# Nanobody substitutions against an archaeal glutaredoxin domain

The target is a glutaredoxin domain-containing protein from a Thorarchaeota archaeon, and the sequence used may cover only one domain.

Target sequence: MPIGQPFQNLYQQRSSQILQPIRRENVAAVARTEIYTAPECPHSKALKEFLNENKIPYDEKCVLTSPETLGELKEVSGQMAVPVTVIEGEAFVGFDRRAQRRIKRKLGV

Starting nanobody (VHH): QVQLQESGGGLVQPGGSLRLSCAASGSVSSILRMGWYRQPPGKQREWVATISDEGEIIYADSVKGRFAISRDNAKNTVYLQMNDLKPEDTAVYYCNAYTREGRSWGQGTQVTVSS

Computed backbone of the complex, before any changes:
Amino acid sequence: MPIGQPFQNLYQQRSSQILQPIRRENVAAVARTEIYTAPECPHSKALKEFLNENKIPYDEKCVLTSPETLGELKEVSGQMAVPVTVIEGEAFVGFDRRAQRRIKRKLGV
Amino acid sequence: QVQLQESGGGLVQPGGSLRLSCAASGSVSSILRMGWYRQPPGKQREWVATISDEGEIIYADSVKGRFAISRDNAKNTVYLQMNDLKPEDTAVYYCNAYTREGRSWGQGTQVTVSS
């Protein structure tokens, strides 16, 4: 009787790949990036695509999952708008051209 | 690395007042904001109020006008004055410090508003 093959979960491999230049080479210190998003938000989708394309790991917080997360958004940004990207405690609101440039500069990409 | 100790919770009648305190110790220079969250019975934790290291204050809509957050810079202590308390304010109140490296939480203090 053949023994079943273990299921390979590749989900974790994508989140652990850091191939793009990071300011802090050799230290393997990944800048902690948090993003606040909402479902069906085009700018939130664009932000995630940008981060994925640049292989930037991030923790996503959906503001619709809990009152705590919605409160965190207002606390870090002062407003209710999404997306918000937080890098080393600094919040970047939105994902228009200006926000993209500021985020790129903060991430060193 | 930041330690937070809450105090001041208790039992109070509707319409009453309580003052919560949160003393911060440890790496207090890394704190960007301090504030309060609360967890009502059987519900998820929710944000209440925040004060920044520069003194900017923001409140959740449900407590605006009834609660007042303040800070004593010399003691690294944040206060929450809660007035006109209502049964829906019953919760465990958690102090929170937001630092460059993440959030630190206190152990919580129980506030019960009951007739």

The site centres on an acidic target helix carrying Glu68, Glu72, Glu75 and Val76, beside a loop containing Glu88 and Gly89. The starting nanobody meets the helix largely through framework residues Tyr37, Arg45 and Trp47, together with CDR2 and CDR3. Numbering runs sequentially along each chain and follows no antibody scheme. All structures and effects described here come from computation, not measurement.

Each round modifies the current lead, which is initially the starting design.

## Round 1: L32S + R33E + R103K

In CDR1, Leu32 rests against target Gly89, while Arg33 grazes target Glu75, Val76 and Gly89. In CDR3, Arg103 forms a salt bridge with target Glu75, lies against Glu72 and sits near the like-charged Lys61.

The modelled interface deteriorates sharply, and the variant cannot be placed reliably. Reversing a positive charge beside an acidic helix may cause repulsion, although the substitutions cannot be judged separately.

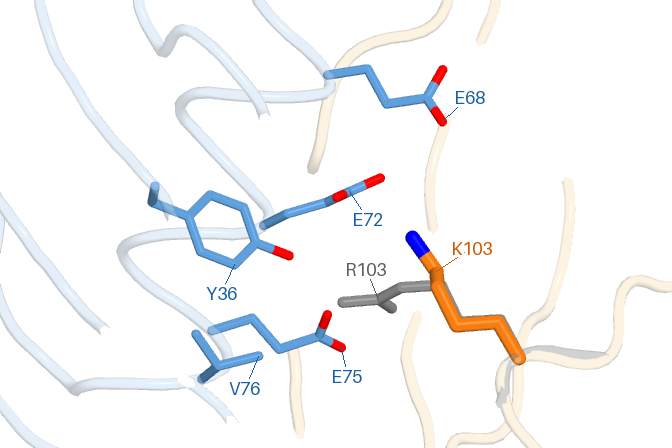
R103K is overlaid on the earlier pose near target Glu68, Glu72 and Glu75, with the old side chain gray, the new one orange and target residues blue. Throughout, dashed lines are the polar contacts of just the one model drawn; the discussion ignores those that don't recur across predictions.

## Round 2: N96S + R100F + R103K

All three positions lie in CDR3. Asn96 brushes target Glu75, the salt-bridge partner of binder Arg103, and Arg100 skims target Glu88 and Gly89.

The combination is predicted to be deleterious, with no dependable pose. Lysine keeps the charge at position 103 but may not reproduce arginine's reach and hydrogen-bond geometry.

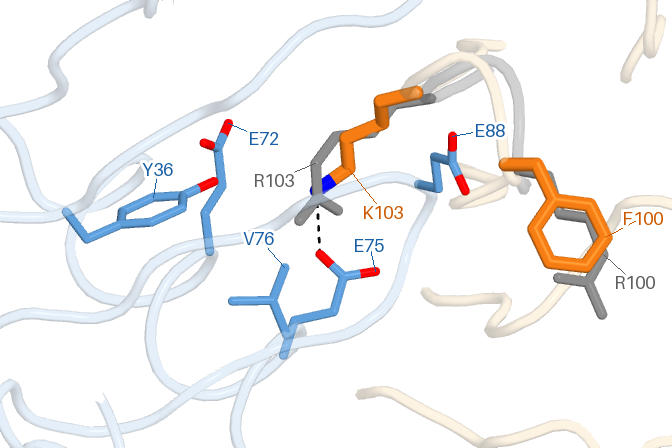
R103K and R100F are shown with target Glu72, Glu75 and Glu88.

## Round 3: L32P + I58V + R103T

Ile58 in CDR2 makes marginal contact with target Lys74 and Glu75. It changes along with binder Leu32, beside target Gly89, and the salt-bridging Arg103.

These substitutions are predicted to weaken binding greatly, and the nanobody's placement is uncertain. Threonine cannot form the salt bridge, and proline may distort CDR1.

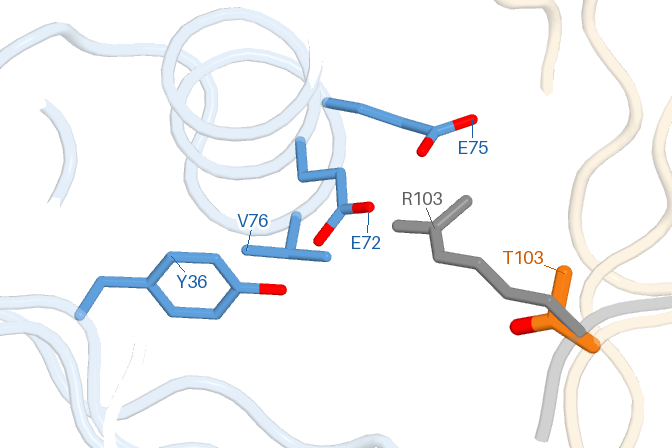
R103T is laid onto the earlier pose beside target Glu72, Glu75 and Val76.

## Round 4: L32E + R100Q + R103Y

Binder Leu32 and Arg100 face the target loop around Gly89, while Arg103 engages target Glu72 and Glu75.

The predicted effect is strongly deleterious, and no trustworthy pose emerges. Removing two arginines and adding a glutamate makes the binder more negative, which probably suits this acidic site poorly.

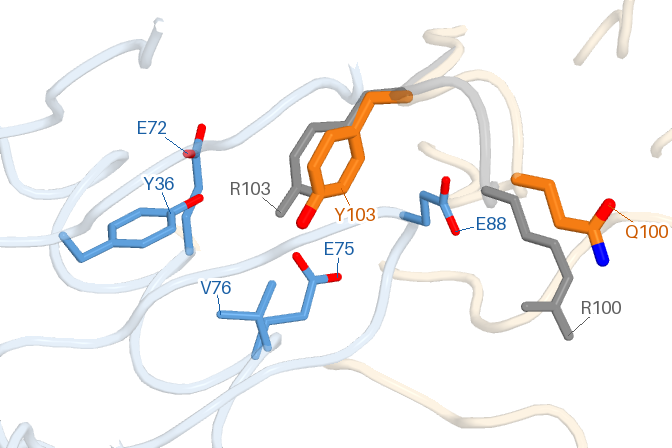
R103Y and R100Q appear on the earlier pose with target Glu72, Glu75 and Glu88.

## Round 5: T50H + I58K + N96R

Thr50 in CDR2 lies against target Glu75 and hydrogen-bonds to it. Binder Ile58 and Asn96 only just reach the same glutamate.

A large deterioration of the modelled interface follows, leaving the new contacts unresolved. Positive charge should complement this helix, but three bulkier side chains around one glutamate may crowd it.

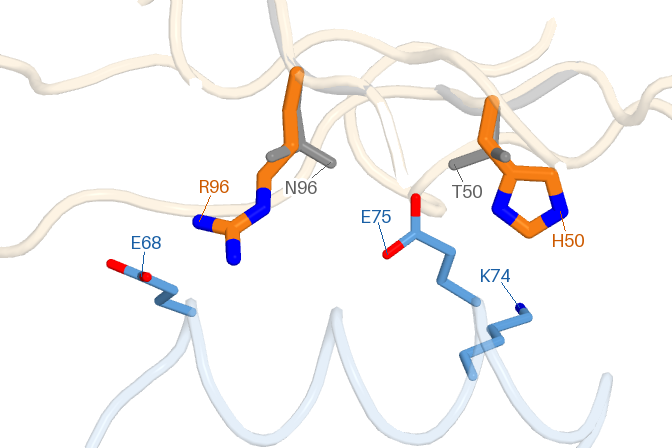
T50H and N96R are superimposed on the earlier pose with target Glu68, Lys74 and Glu75.

## Round 6: R33Y + T50E + I58R

These binder positions also surround target Glu75, with Thr50 supplying a hydrogen bond and Arg33 and Ile58 touching lightly.

Binding is predicted to weaken markedly, and the pose is unreliable. One plausible cause is repulsion between the new binder Glu50 and target Glu75.

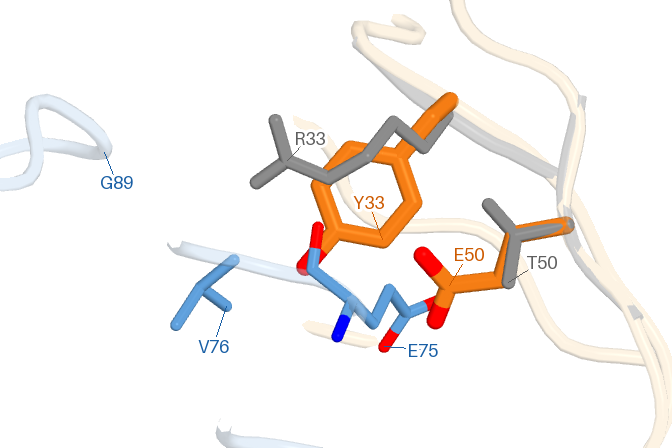
R33Y and T50E are set on the earlier pose near target Glu75, Val76 and Gly89.

## Round 7: L32N

Binder Leu32, which leans on target Gly89, becomes a polar residue of similar size.

The substitution is predicted to be neutral and is not kept. Asn32 preserves the contact, suggesting that a hydrophobic side chain is unnecessary here. Elsewhere, binder Gln44 leaves target Ser66, and target Glu68 loses its packing with binder Tyr37 and its backbone hydrogen bond with binder Arg45, at no evident net cost.

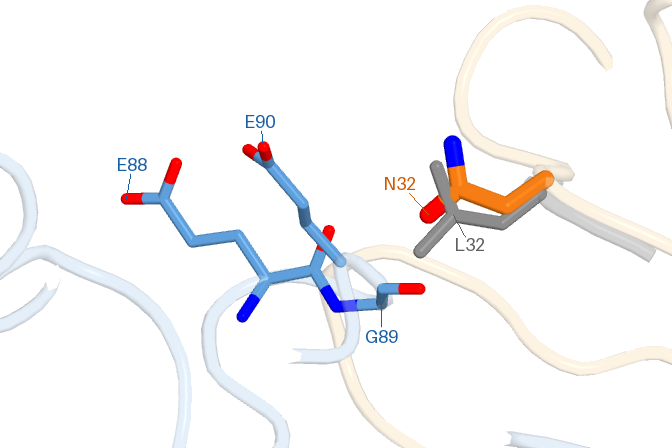
L32N is shown with target Glu88, Gly89 and Glu90, with the old binder laid onto the new pose.

## Round 8: R33Y + T50V + R103Y

Binder Arg33, Thr50 and Arg103 meet target Glu75 through a glancing contact, a hydrogen bond and a salt bridge, respectively.

The modelled interface deteriorates, and its geometry is uncertain. Valine keeps threonine's shape without its hydroxyl, and the tyrosines are uncharged, so the glutamate is probably left with poorer partners.

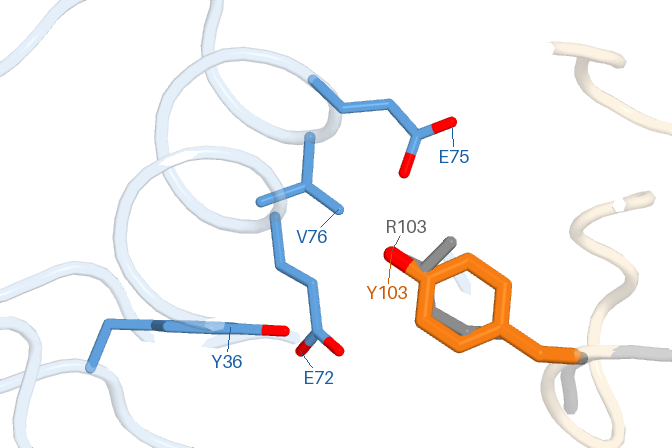
R103Y is overlaid on the earlier pose with target Tyr36, Glu72 and Glu75.

## Round 9: L32T + T50N + R103N

Small, neutral polar residues replace binder Leu32, next to target Gly89, and binder Thr50 and Arg103, both partners of target Glu75.

This set is predicted to be highly deleterious and yields no credible pose. Asparagine can donate hydrogen bonds, but it may lack the length and charge useful at position 103.

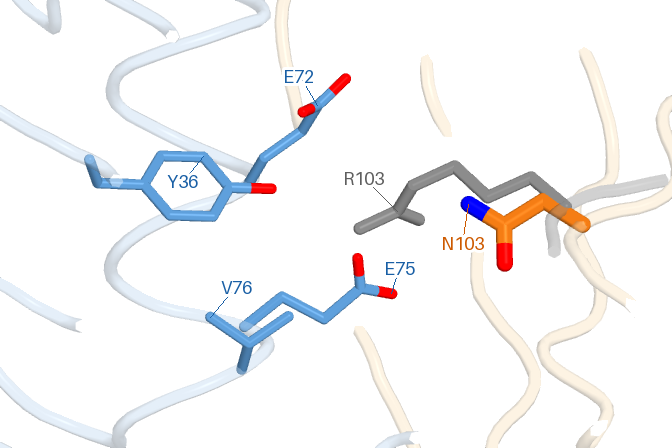
R103N appears on the earlier pose beside target Glu72, Glu75 and Val76.

## Round 10: T50K

Binder Thr50, hydrogen-bonded to target Glu75, now changes alone.

The substitution is predicted to weaken binding substantially, and the nanobody cannot be positioned with confidence. Although lysine could in principle pair with glutamate, it is probably too long for a position already so close to the helix.

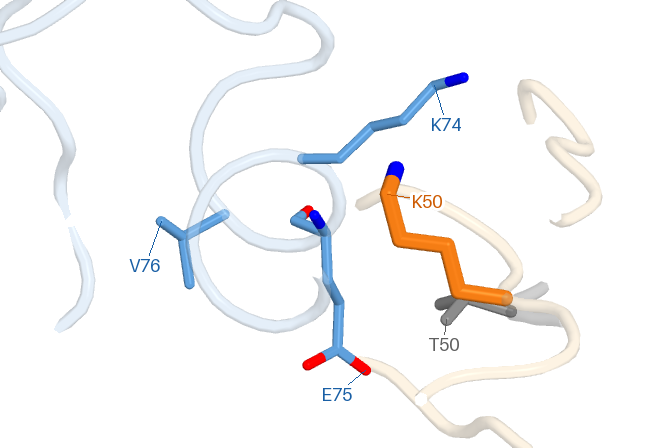
T50K is laid onto the earlier pose with target Lys74, Glu75 and Val76.

## Round 11: R100P

Arg100 in CDR3 has only faint contact with target Glu88 and Gly89.

The modelled interface is essentially unchanged in quality, so the starting design remains the current lead. Pro100 sits against target Glu88, and the arginine's charge seems to contribute little in this setting.

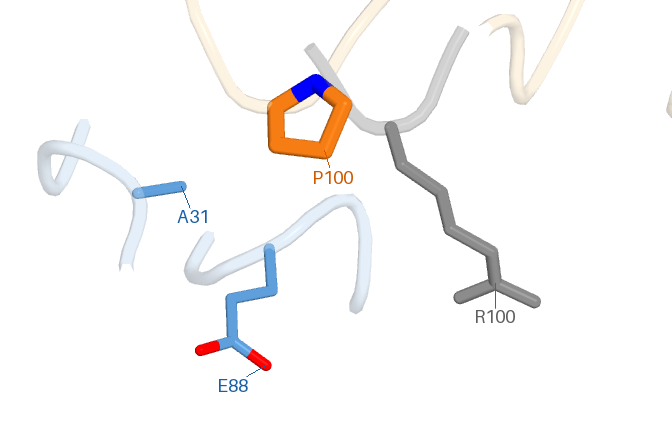
R100P is shown with target Ala31 and Glu88.

## Round 12: R33W + N96T + R100Y

All three binder residues touch lightly: Arg33 at target Glu75, Val76 and Gly89, Asn96 at Glu75, and Arg100 at Glu88 and Gly89.

Together the changes are predicted to be strongly deleterious, with no reliable pose. Such slight contacts do not readily explain the loss, though aromatic bulk or reduced positive charge could contribute.

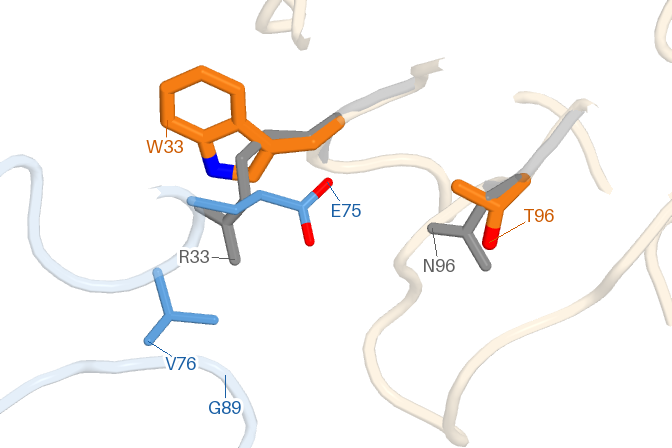
R33W and N96T are placed on the earlier pose near target Glu75, Val76 and Gly89.

## Round 13: L32N + D53N + Y98R

Tyr98 in CDR3 rests against target Val76 and Gly89, sharing the latter with binder Leu32. Asp53 in CDR2 has no persistent target contact.

The modelled interface deteriorates severely, and new contacts cannot be assigned. Since L32N alone is neutral, the cause presumably lies in D53N, Y98R or the combination.

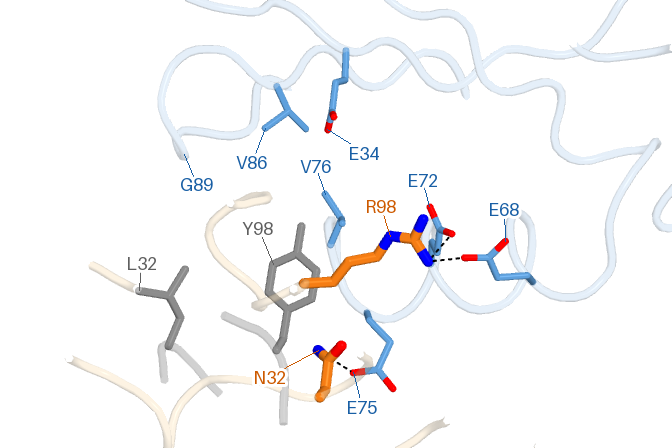
Y98R and L32N are shown with target Glu34, Glu75, Val76 and Gly89.

## Round 14: L32N + S52T + Y98R

Binder Leu32 and Tyr98, both against target Gly89, receive the same replacements again. The accompanying change is at Ser52 in CDR2, which makes no consistent target contact.

This combination is predicted to strengthen binding and becomes the current lead. The pose shifts, and Arg98 forms salt bridges with target Glu34 and Glu75, hydrogen-bonds to Tyr36 and lies against Glu75 and Val76. The target backbone gains hydrogen bonds from binder Asn32, at Glu88, and from binder Arg33, at Glu75 and Val76. Binder Thr52 stays out of steady contact, and the framework contacts lost in round 7 disappear again.

Arginine plausibly suits position 98 because its broad, charged tip can span neighbouring carboxylates. Yet round 13 also contains Y98R, so any benefit appears to depend on CDR2 in a way the contacts do not explain.

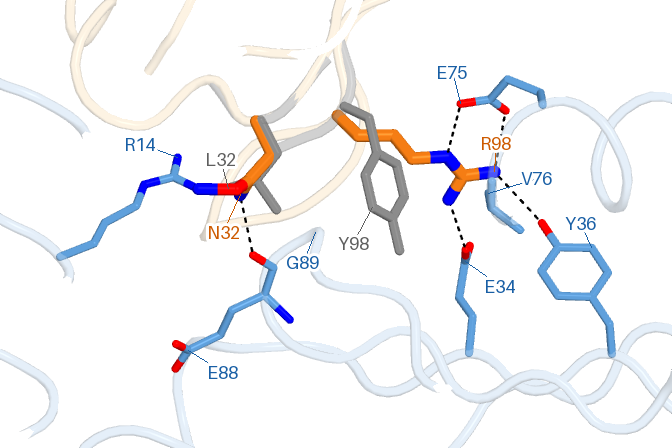
Y98R and L32N appear with target Glu34, Tyr36, Glu75 and Glu88, with the old binder laid onto the new pose.

## Round 15: I57L

Ile57 in CDR2 has no stable contact with the target and is exchanged for its isomer.

The predicted effect is strongly deleterious, and the pose becomes uncertain. Contacts offer no explanation, although isoleucine's β-branching might help hold CDR2 in shape.

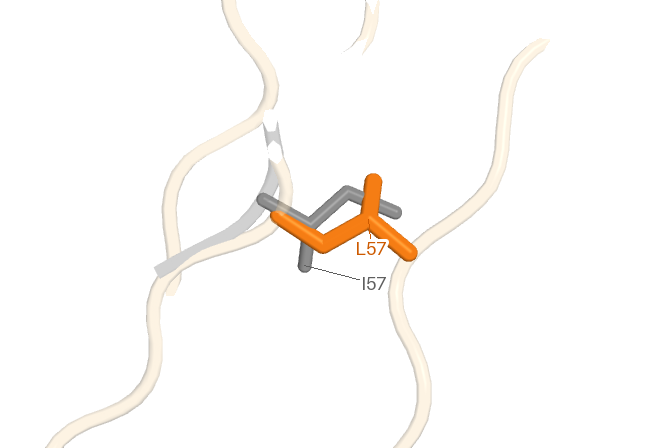
I57L is overlaid on the earlier pose, with no target residue near enough to draw.

## Round 16: E101Y

Glu101 in CDR3 likewise has no lasting contact with the target.

The modelled interface improves greatly, and this variant becomes the current lead. Tyr101 settles against target Ala28, while binder Arg100 gains packing with target Val30, binder Ile58 with target Gly78, and binder Tyr37 with target Glu75. The aromatic ring probably extends the interface onto a nonpolar loop, and removing a negative charge near an acidic site may also help.

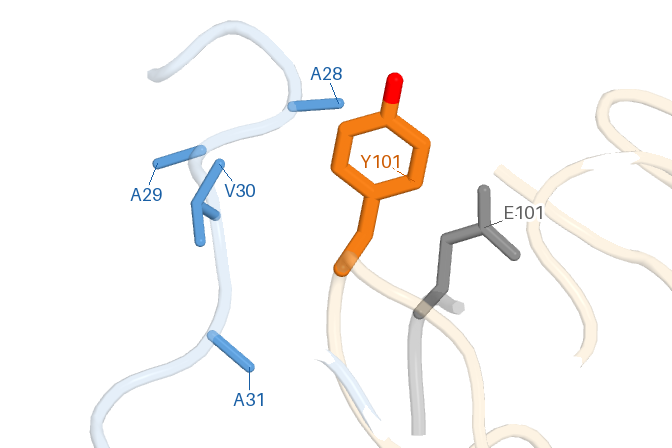
E101Y is shown with target Ala28, Ala29, Val30 and Ala31.

## Round 17: I58E + R98L + T99N

Binder Ile58 touches target Gly78, Arg98 links target Glu34, Tyr36 and Glu75, and Thr99 in CDR3 grazes target Glu88 and Gly89.

Binding is predicted to weaken sharply, so the current lead stands. In a different pose, Leu98 lies against target Glu72, Glu75 and Val76, Glu58 brushes target Pro67, and Asn99 skims target Glu75 and Val76. Nonpolar packing probably cannot replace the lost salt bridges, and the added acid may compound the loss.

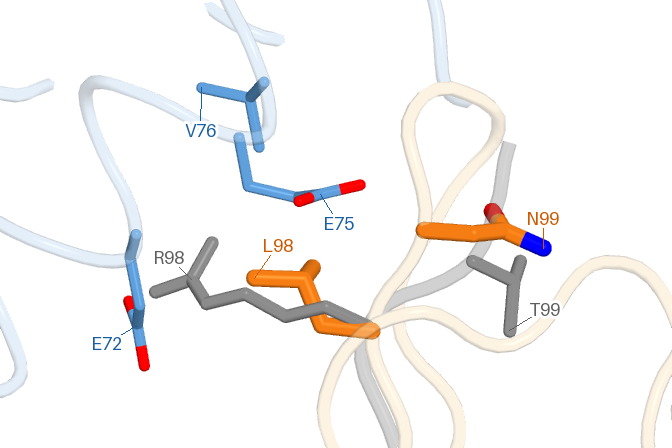
R98L and T99N appear with target Glu72, Glu75 and Val76, with the old binder laid onto the new pose.

## Round 18: R98Q + Y101F + R103V

Within CDR3, Arg98 pairs with target Glu34 and Glu75, Tyr101 contacts target Ala28, and Arg103 pairs with target Glu72 and Glu75.

The modelled interface deteriorates greatly, and the variant is dropped. It adopts another pose in which none of the new residues holds a steady target contact. Losing both arginines is a likelier cause than losing the tyrosine hydroxyl, though neither is tested separately.

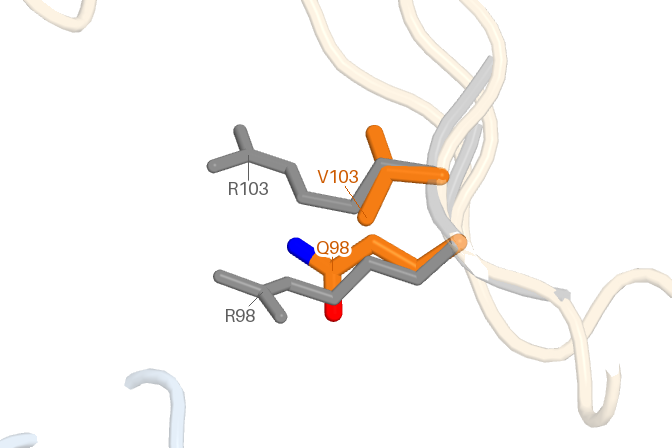
R98Q and R103V are shown with the old binder laid onto the new pose and no target residue within drawing range.

## The resulting design and its interface

The best design comes from round 16 and carries L32N + S52T + Y98R + E101Y. Its modelled interface is much better than the starting one and is predicted with moderate confidence.

Final sequence: QVQLQESGGGLVQPGGSLRLSCAASGSVSSINRMGWYRQPPGKQREWVATITDEGEIIYADSVKGRFAISRDNAKNTVYLQMNDLKPEDTAVYYCNARTRYGRSWGQGTQVTVSS

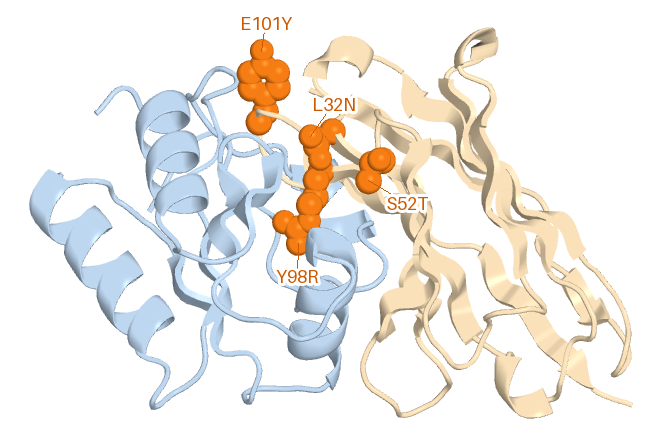
The final complex shows the target in pale blue and the binder in pale orange, with side chains that differ from the start as orange spheres.

The predictions favor well-placed positive charge around the target's glutamates. Binder Arg98 pairs with target Glu34 and Glu75, Arg103 with Glu72 and Glu75, and Arg45 with Glu68, while binder Arg33 hydrogen-bonds to the helix backbone. Every variant replacing Arg33, Arg98 or Arg103 fares worse, although always alongside other substitutions.

They also favor aromatic packing. Binder Tyr37 and Trp47, never varied, cover the helix. Tyr101, the only substitution shown to help on its own, reaches target Ala28, while neighbouring Arg100 makes a backbone hydrogen bond with target Ala31. Binder position 32 accepts leucine or asparagine, and position 50 does best with compact threonine among the residues tried.

The predictions argue against a long side chain at position 50, even a positive one, and, less directly, against new acidic residues facing the site. They also favor keeping binder Thr52, Asp53 and Ile57 as they stand, since CDR2 appears to matter even where it makes no steady contact with the target.